Student: The target is a DUF3806 domain-containing protein from Bacteroidota: MNSDQQKIKSLLTKLVEGQEFKIKPATKEQIDIFTQRAVDNNVDSKVIQQLVDLYEVADFFNYEIIIGFHHCDDLTIFEWWGDKELWLGQRDFNTLRWTNNKFCLGDASTISFSADYEFDTLIELIEGCIKDIDKANYLDQQTK

The starting design is a 78-residue minibinder: GKKEELLNAIQETYSKMLSMMDLRYNQFMIYVKRALDNNDEGEAREKILEATDEFEEYMRQLVKVFFKKVRRHVRRIL

Backbone model:
Amino acid sequence: MNSDQQKIKSLLTKLVEGQEFKIKPATKEQIDIFTQRAVDNNVDSKVIQQLVDLYEVADFFNYEIIIGFHHCDDLTIFEWWGDKELWLGQRDFNTLRWTNNKFCLGDASTISFSADYEFDTLIELIEGCIKDIDKANYLDQQTK
Amino acid sequence: GKKEELLNAIQETYSKMLSMMDLRYNQFMIYVKRALDNNDEGEAREKILEATDEFEEYMRQLVKVFFKKVRRHVRRIL
Repeated sequence: MNSDQQKIKSLLTKLVEGQEFKIKPATKEQIDIFTQRAVDNNVDSKVIQQLVDLYEVADFFNYEIIIGFHHCDDLTIFEWWGDKELWLGQRDFNTLRWTNNKFCLGDASTISFSADYEFDTLIELIEGCIKDIDKANYLDQQTK
Repeated sequence: GKKEELLNAIQETYSKMLSMMDLRYNQFMIYVKRALDNNDEGEAREKILEATDEFEEYMRQLVKVFFKKVRRHVRRIL
């Protein structure tokens, strides 16, 4: 497991409150399907590698719809807008996408993101989601 | 003031929930179409029924999040 994968596993384990049995990798066959589709859709190899790093740690990671990623062999990743955008998953009522050469968090209608919702790497996207989740949970505990 | 702020927050939250429902519905319909195109009727039936259960659970969870957010808005604003 490379350093990026170790970081991903750490972040996802935090999200499931240490319940590592909820984090299950994709099979080699599933990852091969994803990789071929990504190549066929002209996805940059550096993006493919980051997503493969995720899927080798966790396929279809989903924590109570608070945050989740699609199965890596799910065609909807590639067939969302038909213009080489990837629909990676969901955080709350917002999409997790790769678009305009960035990993992005925003609602389905968002076509332009602020810098706070665009990320250069998948790990930064996951960290951003965790910060957003932590903030929301803190506010829930503070309000009555 | 506070009245307008709360009404806008709820409406925005509802609009975002509807957008996510529409996205998930489109994903479901793509899956159904492929299941029908690539499998015999027996296998397609099994795959579509399983996907239907997943879609139902997704919708249930999405609605739960909506009400959680509405309660948060009320507590924050009022």

Where do they meet?

Tutor: Two binder helices surround the target's Phe93 with Thr13, Lys16, Met17, Met20, Leu62, Val65 and Phe66. The first helix also reaches the target's Trp80, Trp87 and Asp74. The second covers the target's Ile65 and forms salt bridges with its Asp92 and Asp140. All structures and outcomes here are computed predictions, not measurements.

Student: What does R34H+K68R+R75W do to the binder?

Tutor: It ranks higher and becomes the working design. His34 still touches the target's Leu75 but loses the salt bridge to Glu79. Arg68 gives up the bridge to target Asp140, and Trp75 keeps target Thr143 but not Lys144. These losses don't explain the gain, and no mutation can be credited alone.

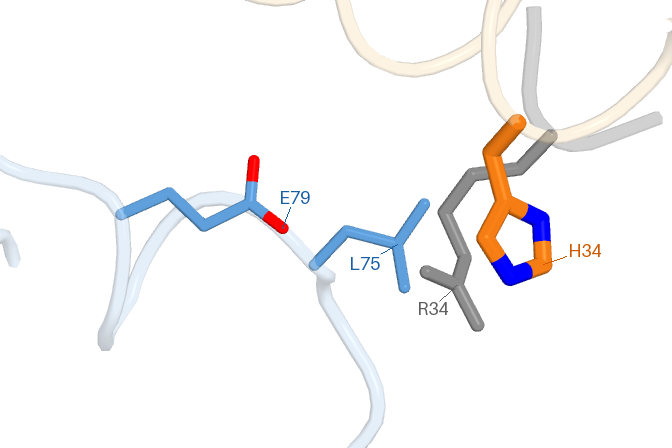
R34H, with the old side chain gray, the new one orange, and target Leu75 and Glu79 blue. The close-ups each come from a single predicted structure, whose polar contacts are dashed; some don't hold up in repeat predictions, and the text doesn't count them.

Student: And M20R+R68E on top of that?

Tutor: That ranks far lower, with no reliable placement on the target. Met20 nestles among target Gln90, Phe93, Asn94, Thr95 and Ala108, whereas Arg68 only grazes target Ile66. Burying a charge at 20 is a plausible cause.

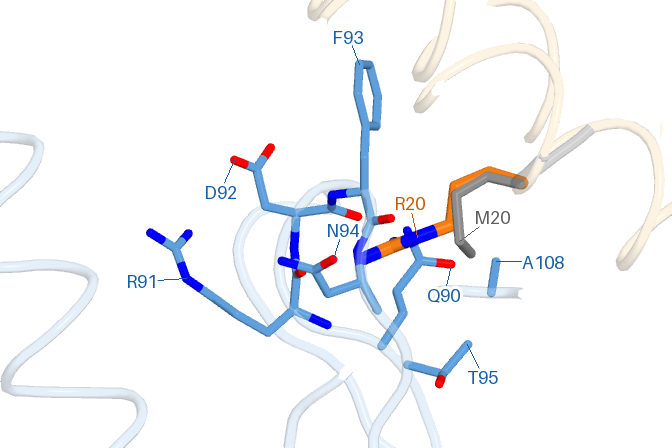
M20R, overlaid on the earlier pose, near target Gln90, Phe93 and Ala108.

Student: What about Q27Y+R68G+R72I?

Tutor: The predicted effect is strongly negative, and the pose is uncertain. Gln27 hydrogen-bonds to target Asp74 and Thr76, and Arg72 pairs with target Asp140. Both side chains are replaced, and glycine may also loosen the second helix.

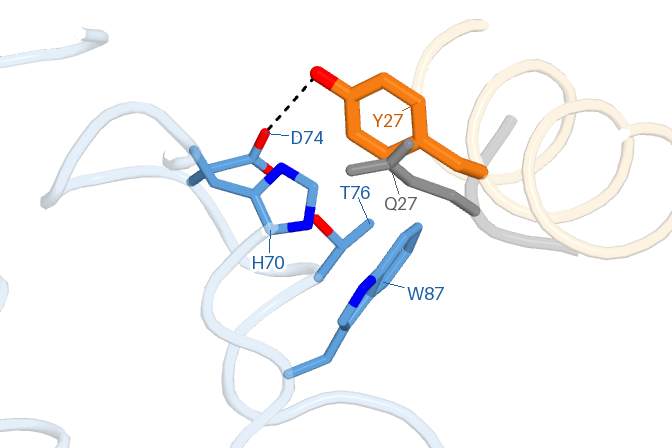
Q27Y beside target His70, Asp74, Thr76 and Trp87.

Student: How does Q27Y+Y58G+L62W fare?

Tutor: It ranks far lower, with no dependable complex. Glycine removes the ring that meets target Ile65 and Gln90, while tryptophan may overfill Leu62's space between target Ile65 and Phe93.

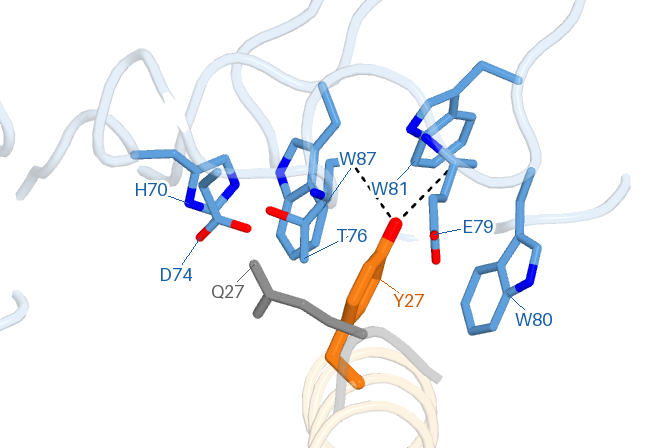
Q27Y with target Asp74, Thr76, Trp80 and Trp87.

Student: And L23K+I30N?

Tutor: This pair ranks lower, and its placement is unclear. Leu23 rests on target Trp80 and Trp87, and Ile30 on target Thr76. Charged or polar replacements probably suit that packing poorly.

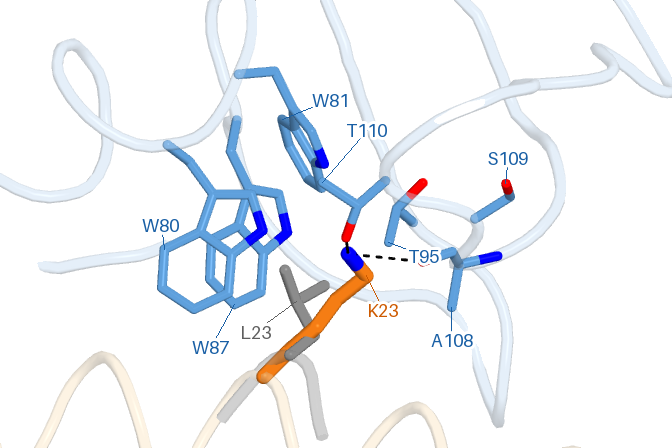
L23K near target Trp80, Trp81 and Trp87.

Student: What happens with D40P?

Tutor: The predicted effect is strongly negative, leaving no trustworthy pose. Asp40 lies in a binder loop with no lasting target contact, so the interface offers no explanation. Proline might distort the turn that aligns the helices.

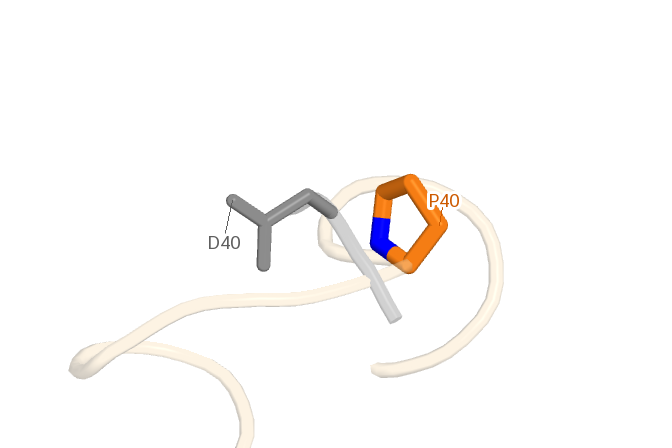
D40P, overlaid on the earlier pose, with no target residue close enough to draw.

Student: How about M17F+Q27Y+Q61F?

Tutor: It ranks lower. Phe17 and Phe61 retain the contacts with target Phe93 and Ile65 respectively. Tyr27 keeps the hydrogen bond to target Asp74 but loses the one to Thr76, which may contribute. Since Tyr27 docks here, the accompanying mutations probably matter in its earlier rounds.

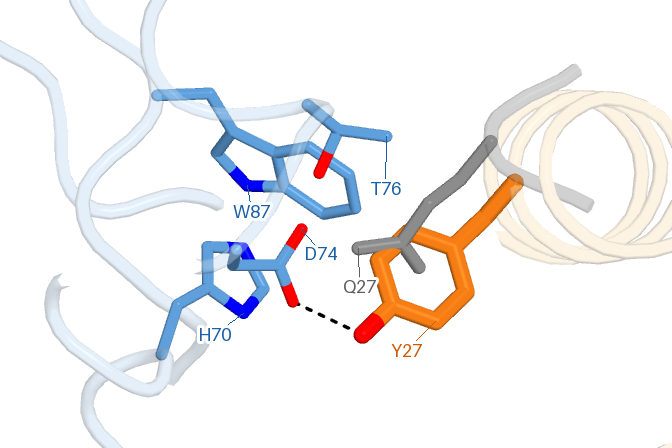
Q27Y among target His70, Asp74, Thr76 and Trp87.

Student: What comes of T13Y+M20S+Q27H?

Tutor: The predicted effect is negative. His27 preserves glutamine's contacts, but Tyr13 hardly reaches target Phe93. Ser20 touches Phe93 and hydrogen-bonds to its backbone, yet gives up methionine's other packing. Thinner coverage of this loop may be the cost.

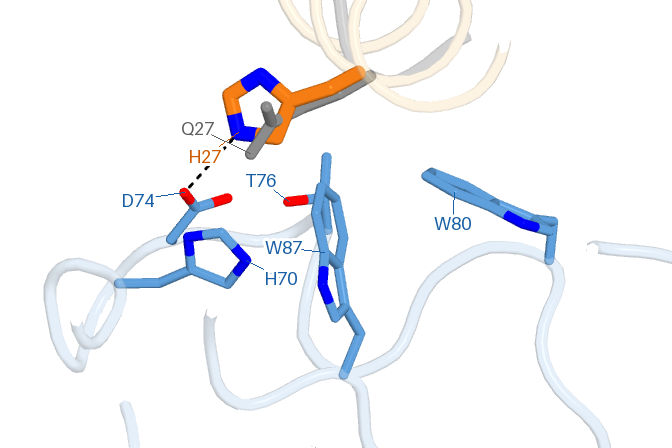
Q27H beside target Asp74, Thr76 and Trp87.

Student: And L23F+R68A?

Tutor: That ranks lower. Phe23 keeps target Trp80 and Trp87 and adds Trp81, Thr95 and Thr110, while Ala68 loses an already marginal contact. Touching more need not mean fitting better: the ring may crowd the site, though the mutations aren't separated.

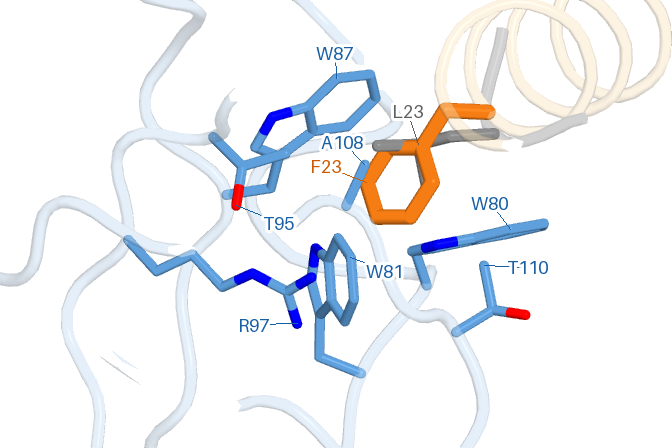
L23F among target Trp80, Trp81, Trp87, Thr95 and Thr110.

Student: What does R72K do?

Tutor: The ranking is essentially unchanged, so Arg72 stays. Lysine makes the same salt bridge with target Asp140, suggesting that either positive side chain serves.

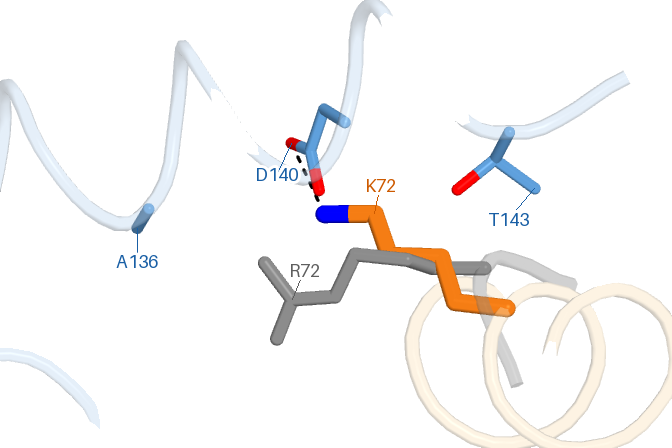
R72K near target Ala136, Asp140 and Thr143.

Student: And K16A+Q27F?

Tutor: The predicted effect is negative. Ala16 still touches target Phe93. Phe27 reaches more of the target's tryptophans but cannot hydrogen-bond to its Asp74 or Thr76, which may outweigh the added packing. The binder's Ile30 and His34 also lose their contacts.

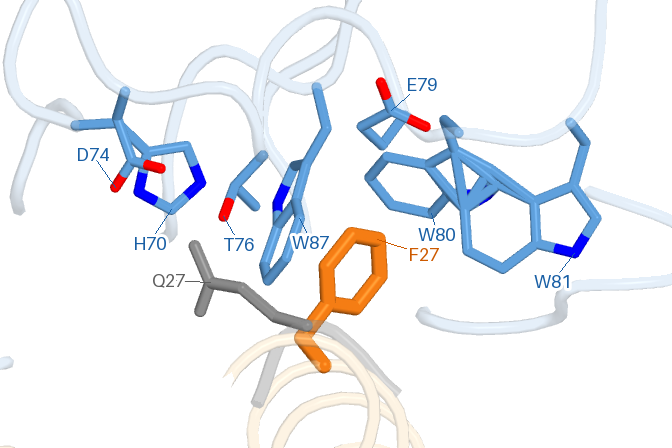
Q27F with target Asp74, Thr76, Trp80, Trp81 and Trp87.

Student: How does T13F fare?

Tutor: It ranks lower. Threonine sits against target Phe93, whereas phenylalanine only brushes it, and binder Ile30 leaves target Thr76. As with tyrosine, a large ring seems to fit poorly at 13.

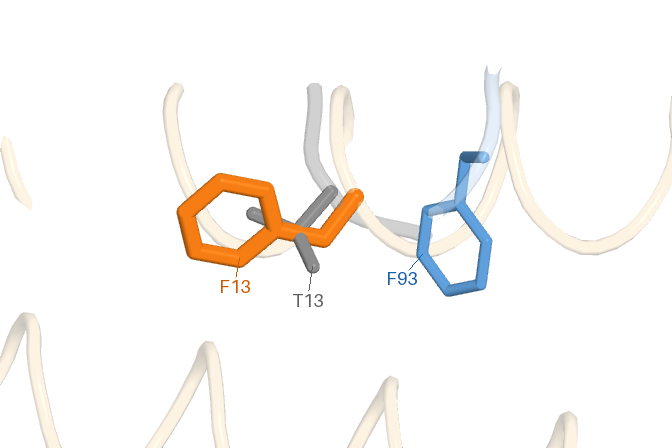
T13F beside target Phe93.

Student: What about K16W+M17L+L23I?

Tutor: The variant ranks far lower and cannot be placed with confidence. Lys16 and Met17 flank target Phe93, and Leu23 meets target Trp80 and Trp87. Reshaping both patches together may spoil the fit, even with hydrophobic replacements.

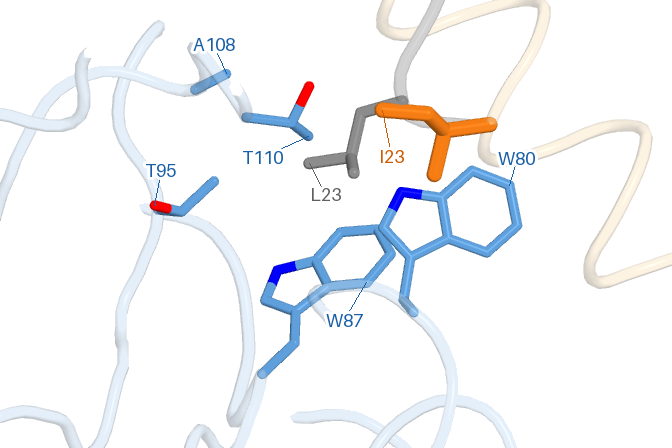
L23I near target Trp80, Trp87 and Ala108.

Student: And Q27K?

Tutor: It ranks far higher and becomes the working design. Lysine trades glutamine's hydrogen bonds for a salt bridge with target Asp74, still lying against Thr76 and Trp87. Its hydrocarbon stem and charged tip probably suit this mix of aromatic and acidic surface. Binder Tyr31 also gains packing and a hydrogen bond to target Leu75's backbone, and Leu23 reaches target Ala108.

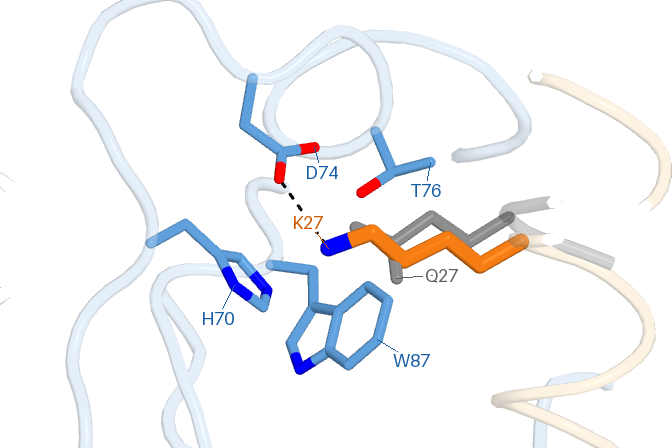
Q27K beside target His70, Asp74, Thr76 and Trp87.

Student: What comes of N26K+W75T?

Tutor: The predicted effect is positive, and both join the working design. Lys26 keeps asparagine's contact with target Trp80 and adds a hydrogen bond to Thr110. Thr75 loses a hydrogen bond to target Thr143's backbone but touches both that residue and Gln142. Either mutation could be responsible.

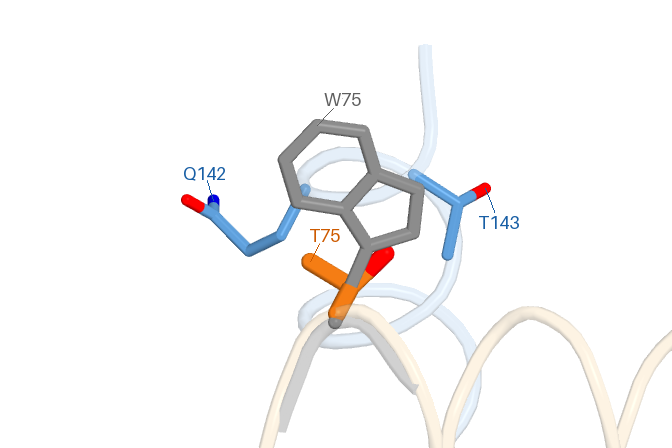
W75T beside target Gln142 and Thr143.

Student: How about M17Y+L62R?

Tutor: That ranks far lower. Tyr17 stays against target Phe93, as does Arg62, which swaps leucine's packing on target Ile65 for a hydrogen bond to its backbone. Binder Arg24 and Tyr58 lose hydrogen bonds to target Gln90 and Asn62 respectively. A charge is probably unwelcome in this hydrophobic patch.

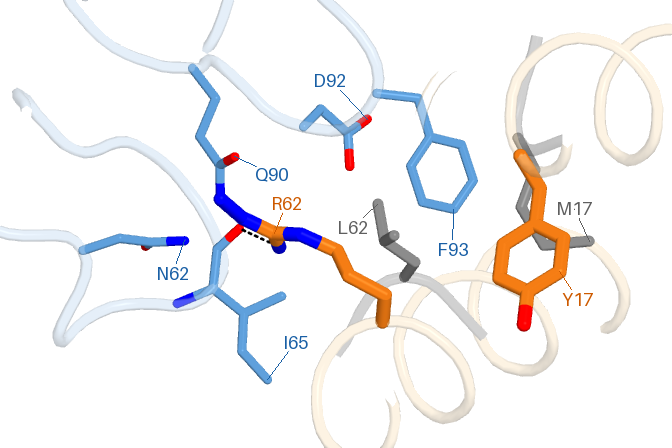
L62R and M17Y near target Asn62, Ile65, Gln90 and Phe93.

Student: And V65L?

Tutor: It ranks lower. Valine spans target Ile65 and Phe93, while leucine keeps Phe93 but leaves Ile65 for Asp92. Binder Arg24 loses its contacts, and Tyr58 switches its hydrogen bond from target Asn62 to Gln90. The longer side chain may shift the helices.

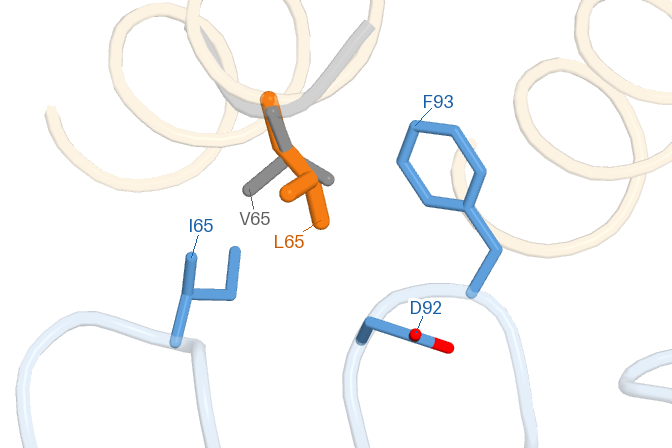
V65L among target Ile65, Asp92 and Phe93.

Student: What does L23F+K69E do?

Tutor: The predicted effect is strongly negative. Lys69's salt bridge with target Asp92 gives way to neighboring negative charges. Phe23 again touches more of the target, adding Thr95 and Arg97. The earlier round with L23F falls less, so repulsion probably adds to the damage, although the backgrounds differ.

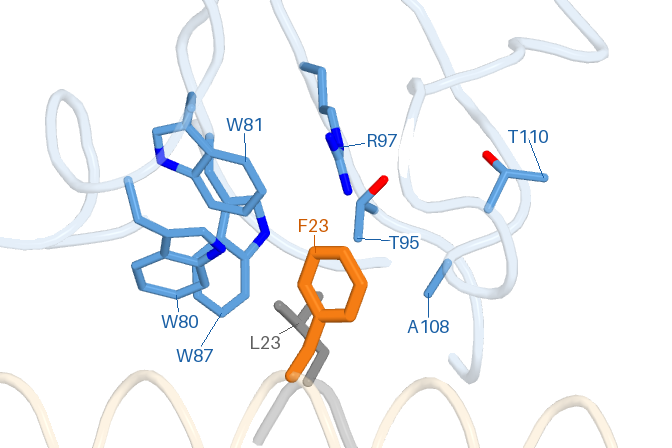
L23F with target Trp80, Trp81, Trp87, Thr95 and Arg97.

Student: Which design ranks highest overall?

Tutor: The one carrying N26K+Q27K+R34H+K68R+R75T, which ranks far higher than the start and has a confidently predicted interface: GKKEELLNAIQETYSKMLSMMDLRYKKFMIYVKHALDNNDEGEAREKILEATDEFEEYMRQLVKVFFRKVRRHVTRIL

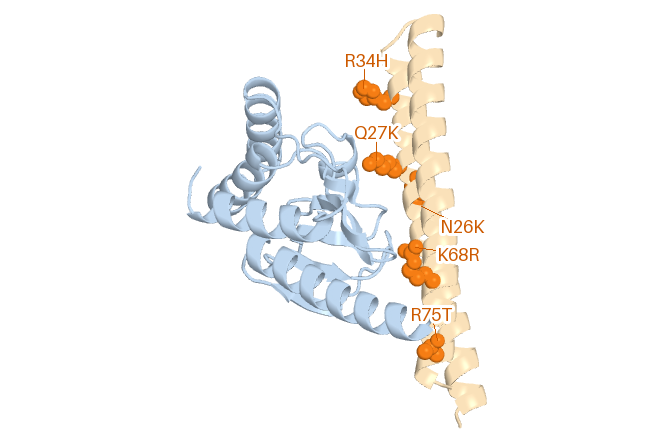
The final complex, with the target pale blue, the binder pale orange, and side chains that differ from the start as orange spheres.

Student: So what does this target want from a binder?

Tutor: The predictions favor snug, mostly hydrophobic packing: binder Thr13, Met17 and Met20 around target Phe93, binder Leu62 and Val65 between target Phe93 and Ile65, and binder Leu23 against the target's tryptophans. Binder Tyr58 adds a ring that can also hydrogen-bond. Around that core they favor positive side chains facing target acids, most clearly Lys27 at Asp74, then Lys69 at Asp92, and arginine or lysine at 72 for Asp140.

They disfavor a large ring at binder position 13, leucine at 65 and proline at 40. Less certainly, because those mutations come in combinations, they disfavor rings at 23 or 27, charges at 20, 23 or 62, glycine in the second helix, and an acid facing target Asp92.